Target, the FAD assembly factor SdhE from Piscirickettsiaceae: MQIPDSSLSPFDIWRKRTLFACKRGNIETELLLLAFIQQLNPITNDQQRLIDAFLNENEQDLFHWLIKPIKSPRLAHHSQAPQNYHGLISEIQQVYLKIQ

Starting binder, a nanobody (VHH): EVKLVESGGGLVQPGGSLRLSCAASGSISSFLSMGWYRQTPGKQRDLVADIRGGILINYGDSVKGRFTISRDNTKNTVYLQMNSLKPEDTAVYYCYGISVGFIHYWGQGTQVTVSS

This is the structural model for those sequences.
Amino acid sequence: MQIPDSSLSPFDIWRKRTLFACKRGNIETELLLLAFIQQLNPITNDQQRLIDAFLNENEQDLFHWLIKPIKSPRLAHHSQAPQNYHGLISEIQQVYLKIQ
Amino acid sequence: EVKLVESGGGLVQPGGSLRLSCAASGSISSFLSMGWYRQTPGKQRDLVADIRGGILINYGDSVKGRFTISRDNTKNTVYLQMNSLKPEDTAVYYCYGISVGFIHYWGQGTQVTVSS
């Protein structure tokens, strides 16, 4: 049974919009972000705002923070992400490890 | 060894319809994305449609409203329903996929010809 959008929780509404906000030019980054958002359990509004800000970061930065360490772990001495994103990046990368 | 195998191409009159299928053969991980590109001689491959993360659907501008992509959730198979076909849709259609581990796969292609 399909549930209409008007009956969705605020988290479900945010998640639906955020899945669309994962669209970007680098397809590997997009796919990793989609996998993360799709499996995400309900989170606080502050955590939602952190994710929103993260998705608006520069595309090259997101690739270097998320994808490059997975593909080339010995090059992990690249510029680190802002400290407030370290936990989020770790959670996103953990999703990749589970889908392997 | 993993292969993407296309089927359903052929010759059709303008205004007609075709349905393309693409199935992964072999033992493989799940696909994160599957879709279709097409190519005419002398040109680069252009996106026709894809499904990303099993949920986000993208179409090339020239096929929106006429083509519908779908995926069988129980297997690594993707379909392209092509309606209201035009001569400019004539091309080799390639299945394309990205598996877990970000490995990219291309099919061998199937010819679609739209001609009166």
């Amino acid at each position: 049974m399909q549930i209409p959008d008007s009956s969705l929780s605020p988290f479900d509404i945010w998640r639906k919009r955020t899945l669309f906000a994962c669209k970007r030019g680098n397809i590997e980054t997009e796919l990793l972000l989609l996998a993360f958002i799709q499996q995400l359990n309900p989170i606080t509004n502050d955590q939602q705002r952190l994710i929103d800000a993260f998705l608006n970061e520069n595309e090259q930065d997101l690739f270097h923070w998320l994808i490059k360490p997975i593909k080339s772990p010995r090059l992990a001495h690249h510029s680190q992400a802002p400290q407030n994103y370290h936990g989020l990046i770790s959670e996103i990368q953990q999703v990749y490890l589970k889908i392997q | 060894e993993v292969k993407l195998v296309e089927s359903g191409g052929g010759l059709v009159q303008p205004g007609g319809s075709l349905r393309l299928s693409c199935a992964a053969s072999g033992s493989i991980s799940s696909f994160l994305s599957m879709g279709w590109y097409r190519q005419t001689p002398g040109k680069q491959r252009d996106l026709v449609a894809d499904i990303r993360g099993g949920i986000l659907i993208n179409y090339g501008d020239s096929v929106k409203g006429r083509f519908t992509i779908s995926r069988d959730n129980t297997k690594n198979t993707v379909y392209l329903q092509m309606n209201s076909l035009k001569p400019e849709d004539t091309a080799v259609y390639y299945c394309y996929g990205i598996s877990v581990g970000f490995i990219h796969y291309w099919g061998q292609g199937t010819q679609v010809t739209v001609s009166s």

The site is mostly helical, with exposed hydrophobic residues such as the target's I27, L31, L34 and Y96 beside the charged K23, E28 and E30. All structures and outcomes here are model predictions, and none has been checked by experiment. Numbering is sequential along each chain rather than by an antibody scheme. Every substitution is made in the binder and compared with the template, the best design so far.

## Round 1

What happens with L to V at position 32 in CDR1 and G to V at position 101 in CDR3?

Prediction: Computed binding goes down, and the starting design remains the template. Its L32 rests against the target's L31, and its G101 grazes the target's Y96. The variant cannot be placed reliably. Valine may be too short at 32 or too bulky at 101.

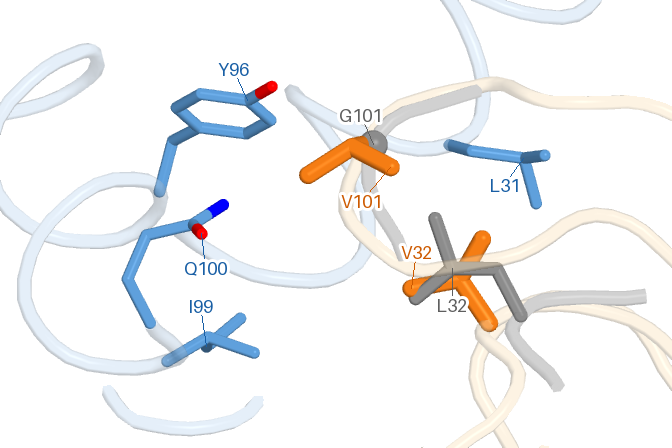
L to V at 32 and G to V at 101 near the target's L31 and Y96, with old side chains gray, new ones orange and target residues blue. In every panel, a dashed line is a polar contact in that particular model; the text follows the consensus of the predictions, so the two can differ.

## Round 2

What follows from G to I at position 53, N to L at position 58 and H to N at position 104?

Prediction: The combination is predicted to be strongly deleterious and is dropped. In the template, N58 in CDR2 hydrogen-bonds to the target's K23, and H104 in CDR3 to its E28. Leucine's side chain cannot make such a bond, and asparagine may fall short of E28. No dependable complex emerges, so the cost of enlarging G53 is unclear.

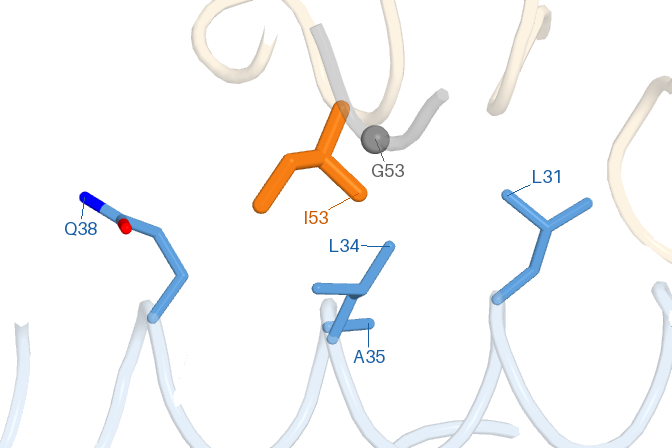
G to I at 53, with the target's L31, L34, A35 and Q38.

## Round 3

How does CDR2 respond to R to F at position 52, L to M at position 56 and N to T at position 58?

Prediction: The variant is expected to be a weaker binder, and the template stays. The binder's R52 lies against the target's I27 and forms a salt bridge with its E30, a pairing phenylalanine cannot supply. The contacts of binder residues 56 and 58 with the target's K23 may also suffer, but the new arrangement is uncertain.

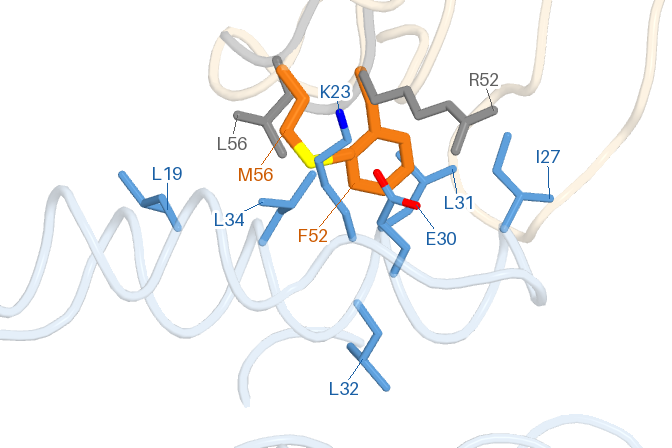
R to F at 52 and L to M at 56, overlaid on the template's pose near the target's K23, E30 and L34.

## Round 4

What does G to F at position 53 do alone?

Prediction: The predicted effect is negative, so glycine stays. This CDR2 residue only brushes the target's L31, L34 and Q38. With phenylalanine the model finds no convincing fit, suggesting that any space beside this helix is too small for an aromatic ring.

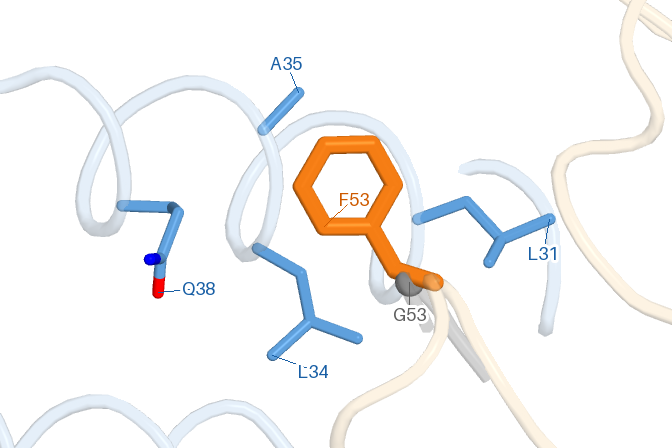
G to F at 53, beside the target's L31, L34 and Q38.

## Round 5

What about L to F at position 56, N to M at position 58 and F to S at position 102?

Prediction: Computed binding falls steeply, and none is kept. The template's F102 in CDR3 nestles against the target's E28, I67 and Y96, a surface that small, polar serine could hardly cover. The CDR2 changes also replace both residues that meet the target's K23. The complex is unresolved, and any of these could be responsible.

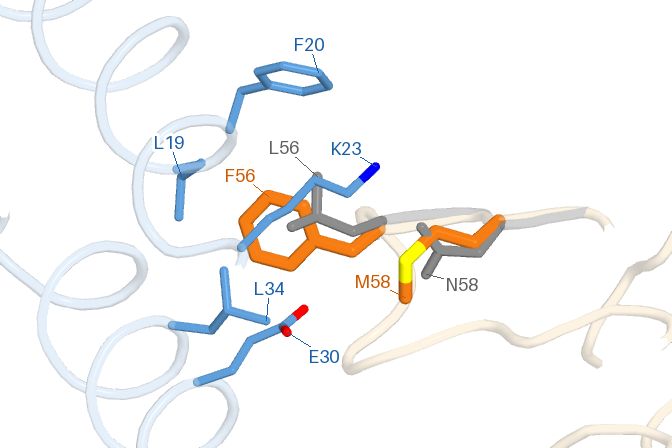
L to F at 56 and N to M at 58, superimposed on the template's pose by the target's K23 and L34.

## Round 6

What comes of G to V at position 53, I to Y at position 55 and H to Y at position 104?

Prediction: The set is predicted to be beneficial and becomes the template. The binder's V53 now sits against the target's L34 and A35, plausibly filling space that glycine leaves empty. Its Y104 keeps the hydrogen bond to the target's E28. Its Y55 gives up isoleucine's contacts with the target's L19 and Q38, and its I98 loses touch with the target's I27. Valine is an appealing explanation for the gain, but it is not tested alone.

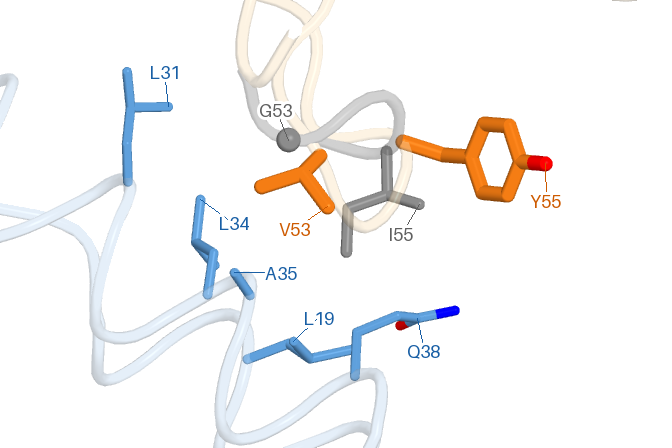
G to V at 53 and I to Y at 55, with the target's L19, L34, A35 and Q38.

## Round 7

How does the binder take L to R at position 32?

Prediction: Computed binding drops sharply, so leucine stays. This CDR1 leucine makes a hydrophobic contact with the target's L31, and the arginine variant has no well-defined placement. A charged tip needs polar partners, and in this template it may fail to reach them.

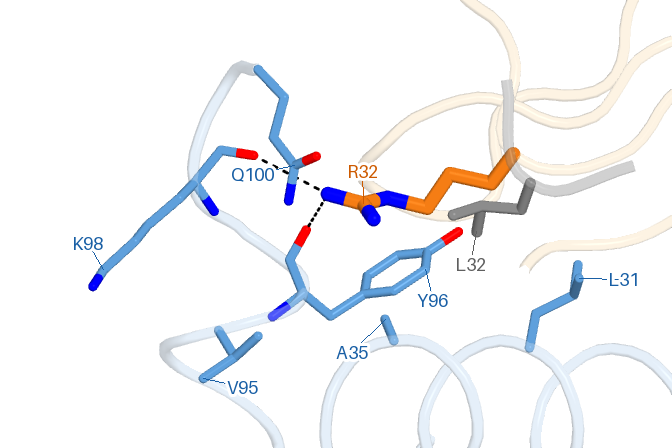
L to R at 32, near the target's L31, A35, V95, Y96 and K98.

## Round 8

What is the effect of R to W at position 52?

Prediction: This is expected to be a much weaker binder and is set aside. The template's R52 runs along the target's I27 and L31 and pairs its charge with E30. Tryptophan offers hydrophobic surface but no charge, and the model cannot settle on a complex. Both the missing salt bridge and the broad, rigid ring probably matter.

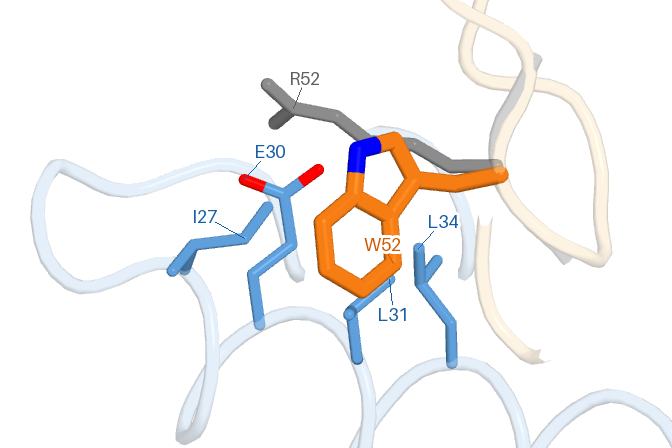
R to W at 52, laid over the template's pose with the target's I27, E30 and L31.

## Round 9

Does S to G at position 30 change anything?

Prediction: It is predicted to be neutral, and the template keeps serine. Neither residue makes a lasting contact with the target from this CDR1 position, so the hydroxyl appears to contribute little here.

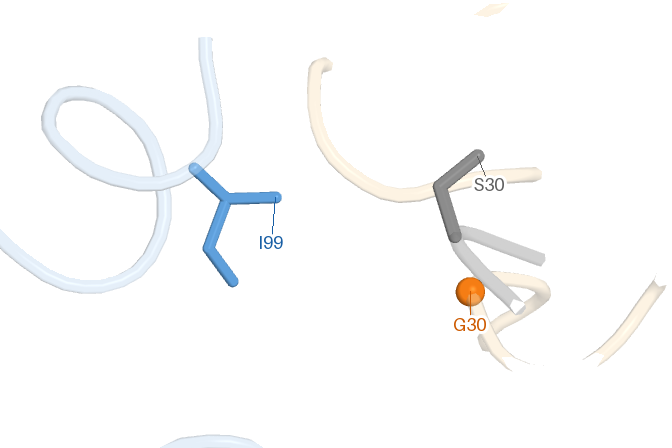
S to G at 30, with the target's I99.

## Round 10

How do R to M at position 52, G to H at position 101 and F to T at position 102 fare?

Prediction: The predicted effect is strongly negative, leaving the template unchanged. Methionine mimics the stalk of the binder's R52 but cannot form a salt bridge with the target's E30. In CDR3, histidine adds bulk near the target's Y96, while threonine removes the ring that meets its E28 and I67. Without a reliable structure, these possible costs cannot be separated.

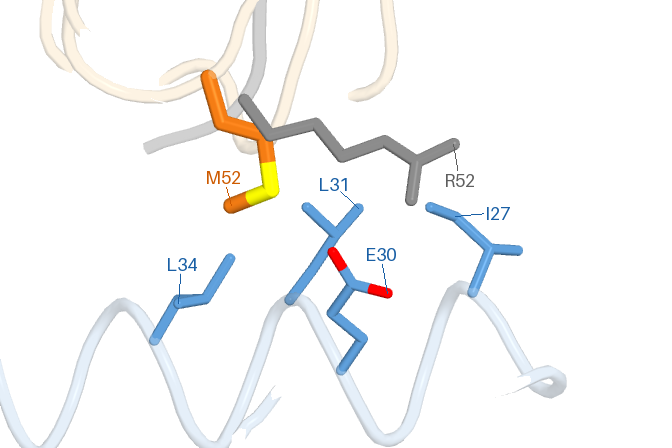
R to M at 52, placed on the template's pose beside the target's I27, E30 and L31.

## Round 11

What results from S to D at position 30 and L to G at position 32?

Prediction: Computed binding goes far down, and the pair is discarded. No clear binding mode remains. Glycine strips away the side chain that covers the target's L31 and may loosen CDR1. The binder's S30 has no regular target partner, though the charge added there could also contribute.

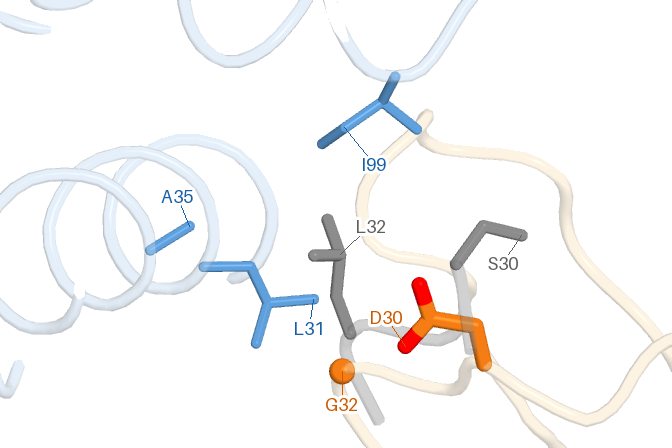
S to D at 30 and L to G at 32, near the target's L31, A35 and I99.

## Round 12

What happens with S to V at position 33 and V to I at position 53?

Prediction: Together they are predicted to be highly deleterious, and neither is retained. The template's S33 touches the target's L31, and its V53 meets L34 and A35 on the same helix. Both replacements are larger, so crowding is a reasonable guess, although the variant's position is too uncertain to show it.

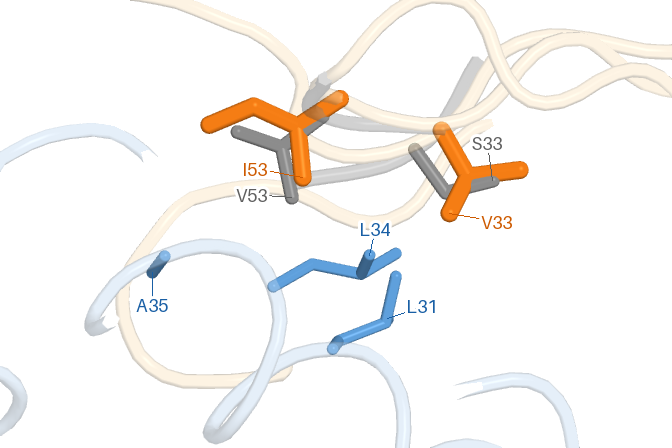
S to V at 33 and V to I at 53, against the target's L31, L34 and A35.

## Round 13

What about L to R at position 32 together with M to I at position 34?

Prediction: This is expected to be a stronger binder, and it becomes the template. The binder's R32 keeps contact with the target's L31, adds A35, and hydrogen-bonds to the backbone of V95, Y96 and K98. Arginine suits this spot because its stalk can cover hydrophobic surface while its tip donates bonds to carbonyls at a helix end. The binder's S30, I98 and V100 also gain contacts with the target's I99, I27 and L97, respectively.

The only difference from round 7 is at position 34, where neither methionine nor isoleucine steadily touches the target. Contacts do not explain the reversal; isoleucine may shape CDR1 from within.

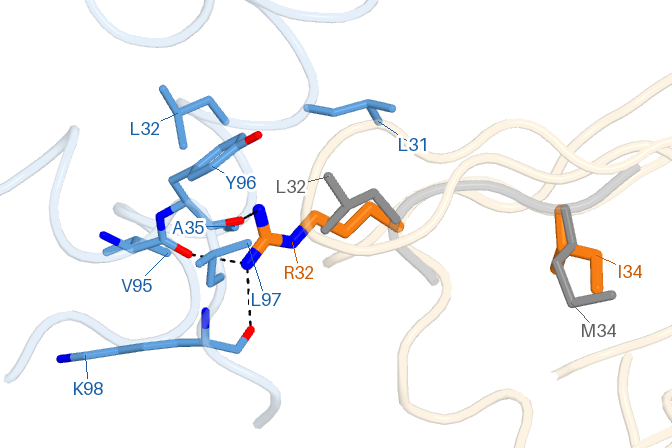
L to R at 32 and M to I at 34, with the target's L31, A35, V95, Y96 and K98.

## Round 14

How does G to D at position 101 affect the design?

Prediction: The predicted effect is large and negative, so glycine stays. The backbone of the template's G101 hydrogen-bonds to the target's Y96, including to its main chain. Aspartate leaves no credible complex, perhaps because a charged side chain obstructs this close approach or disfavors the loop's shape.

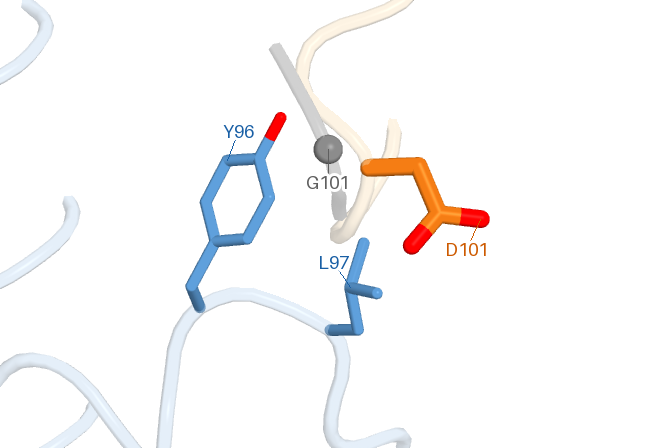
G to D at 101, overlaid on the template's pose near the target's Y96 and L97.

## Round 15

What follows from S to I at position 30, N to I at position 58 and F to I at position 102?

Prediction: Computed binding declines heavily, and the template stands. The binder's S30 now borders the target's I99, where extra bulk may not fit. Isoleucine cannot replace the hydrogen bond from position 58 to the target's K23, nor offer a flat ring to its I67 and Y96 from 102. The model cannot place the variant, so the main cause is unknown.

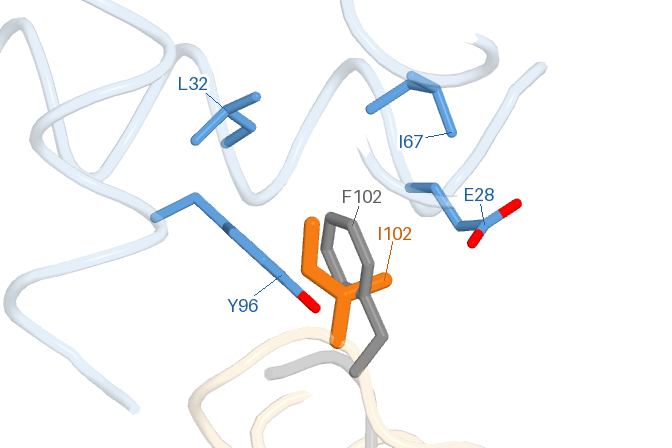
F to I at 102, among the target's E28, L32, I67 and Y96.

## Round 16

What does S to A at position 33 do?

Prediction: Computed binding goes up, and alanine joins the template. Both residues touch the target's L31, so no new partner accounts for the gain. Removing a hydroxyl beside a leucine probably makes a better hydrophobic match without the bulk of the valine tried in round 12.

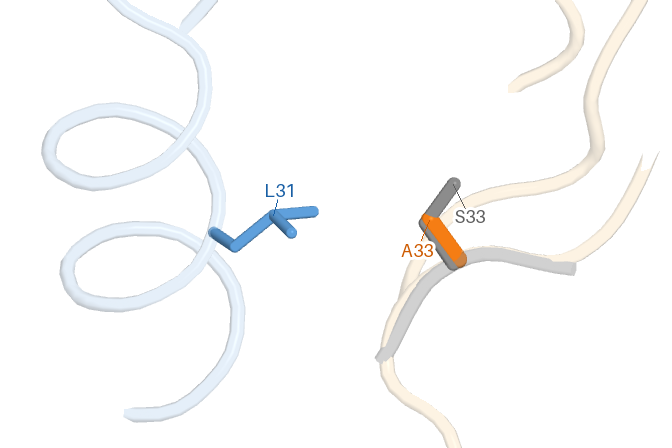
S to A at 33, next to the target's L31.

## Round 17

How do L to Q at position 56 and F to W at position 102 fare?

Prediction: A much weaker binder is expected, and both are left behind. Glutamine puts a polar group where the binder's L56 meets the target's L19 and L34. Tryptophan may be too large for the niche beside the target's E28, I67 and Y96. The variant's orientation is undetermined, so neither explanation is confirmed.

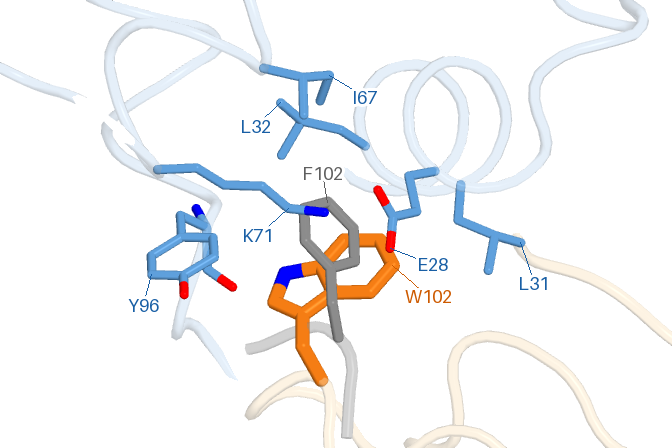
F to W at 102, superimposed on the template's pose with the target's E28, I67 and Y96.

## Round 18

What comes of L to H at position 56, Y to F at position 96 and F to W at position 102?

Prediction: The set is predicted to be deleterious and is not adopted. The binder shifts on the target. Its H56 leaves the target's L19 and L34 for K23 and E30, hydrogen-bonding to the latter. Its F96 in CDR3 presses on the target's I27, which tyrosine only grazes. Its W102 trades the target's E28 and I67 for L31, L32, A35 and I99, while keeping Y96.

The binder's R52 gains bonds to the backbone of the target's R24 and G25, but both it and the binder's A33 leave the target's L31. The binder's R32 also loses its bond to the target's Y96. The new contacts apparently do not repay these losses.

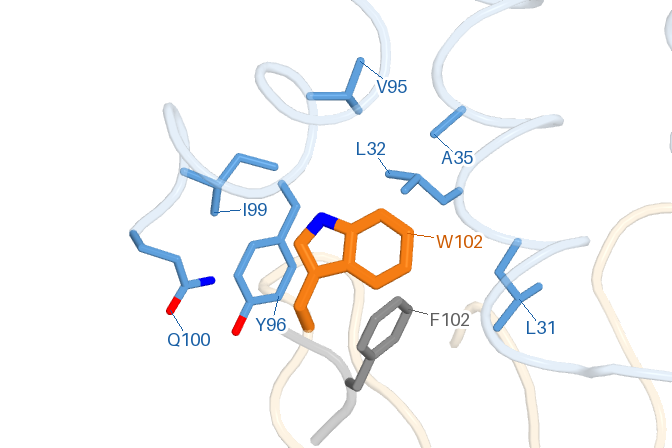
F to W at 102, with the target's L31, L32, A35, Y96 and I99.

## Round 19

What is the effect of R to Y at position 32?

Prediction: The substitution is predicted to be severely deleterious, so arginine stays. Tyrosine still covers the target's L31 and A35 but loses the backbone hydrogen bonds to V95, Y96 and K98. The binder's I98 and V100 also let go of the target's I27 and L97. This suggests that arginine's tip helps hold the wider interface in place.

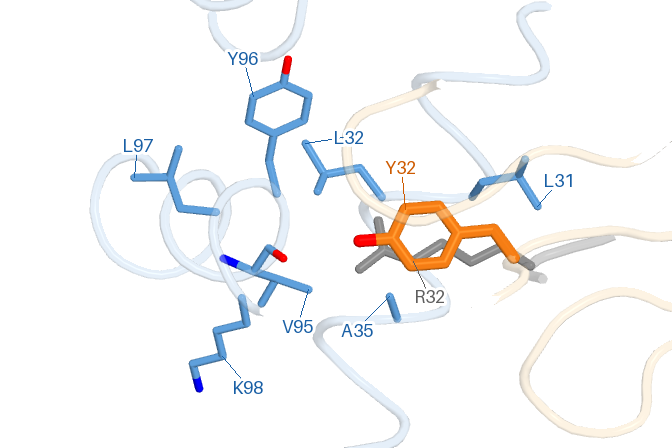
R to Y at 32, near the target's L31, A35, V95, Y96 and K98.

## What the target wants

The best design overall comes from round 16: EVKLVESGGGLVQPGGSLRLSCAASGSISSFRAIGWYRQTPGKQRDLVADIRVGYLINYGDSVKGRFTISRDNTKNTVYLQMNSLKPEDTAVYYCYGISVGFIYYWGQGTQVTVSS

It carries R32, A33, I34, V53, Y55 and Y104. It is expected to be a much stronger binder than the starting design, although its modelled interface is only moderately certain.

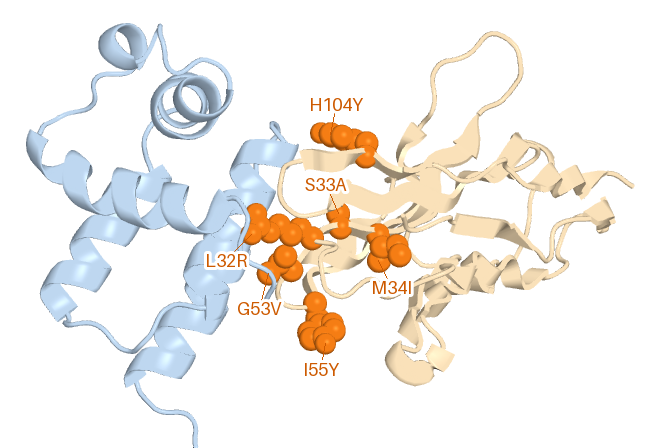
The whole final complex, with the target pale blue, the binder pale orange and side chains that differ from the start as orange spheres.

The predictions favor surrounding the target's L31 with the binder's small, nonpolar A33, its I98 and the stalks of its R32 and R52. Those arginines also need their tips: R52 pairs with the target's E30, and R32 bonds to the backbone around the target's Y96, a benefit seen only with isoleucine at binder position 34.

In CDR3, the favored design keeps glycine at 101 against the target's Y96, flanked by hydrophobic V100 and F102. It has modest aliphatic side chains at 53 and 56 beside the target's L34, and hydrogen-bonding ones at 58 and 104 for the target's K23 and E28. Apart from glycine, these preferences rest largely on combined substitutions and are less certain.

The clearest things to avoid, by prediction, are tyrosine at 32, tryptophan at 52, phenylalanine at 53 and aspartate at 101. Every variant that replaces the binder's R52, N58, G101 or F102 is computed to bind more weakly.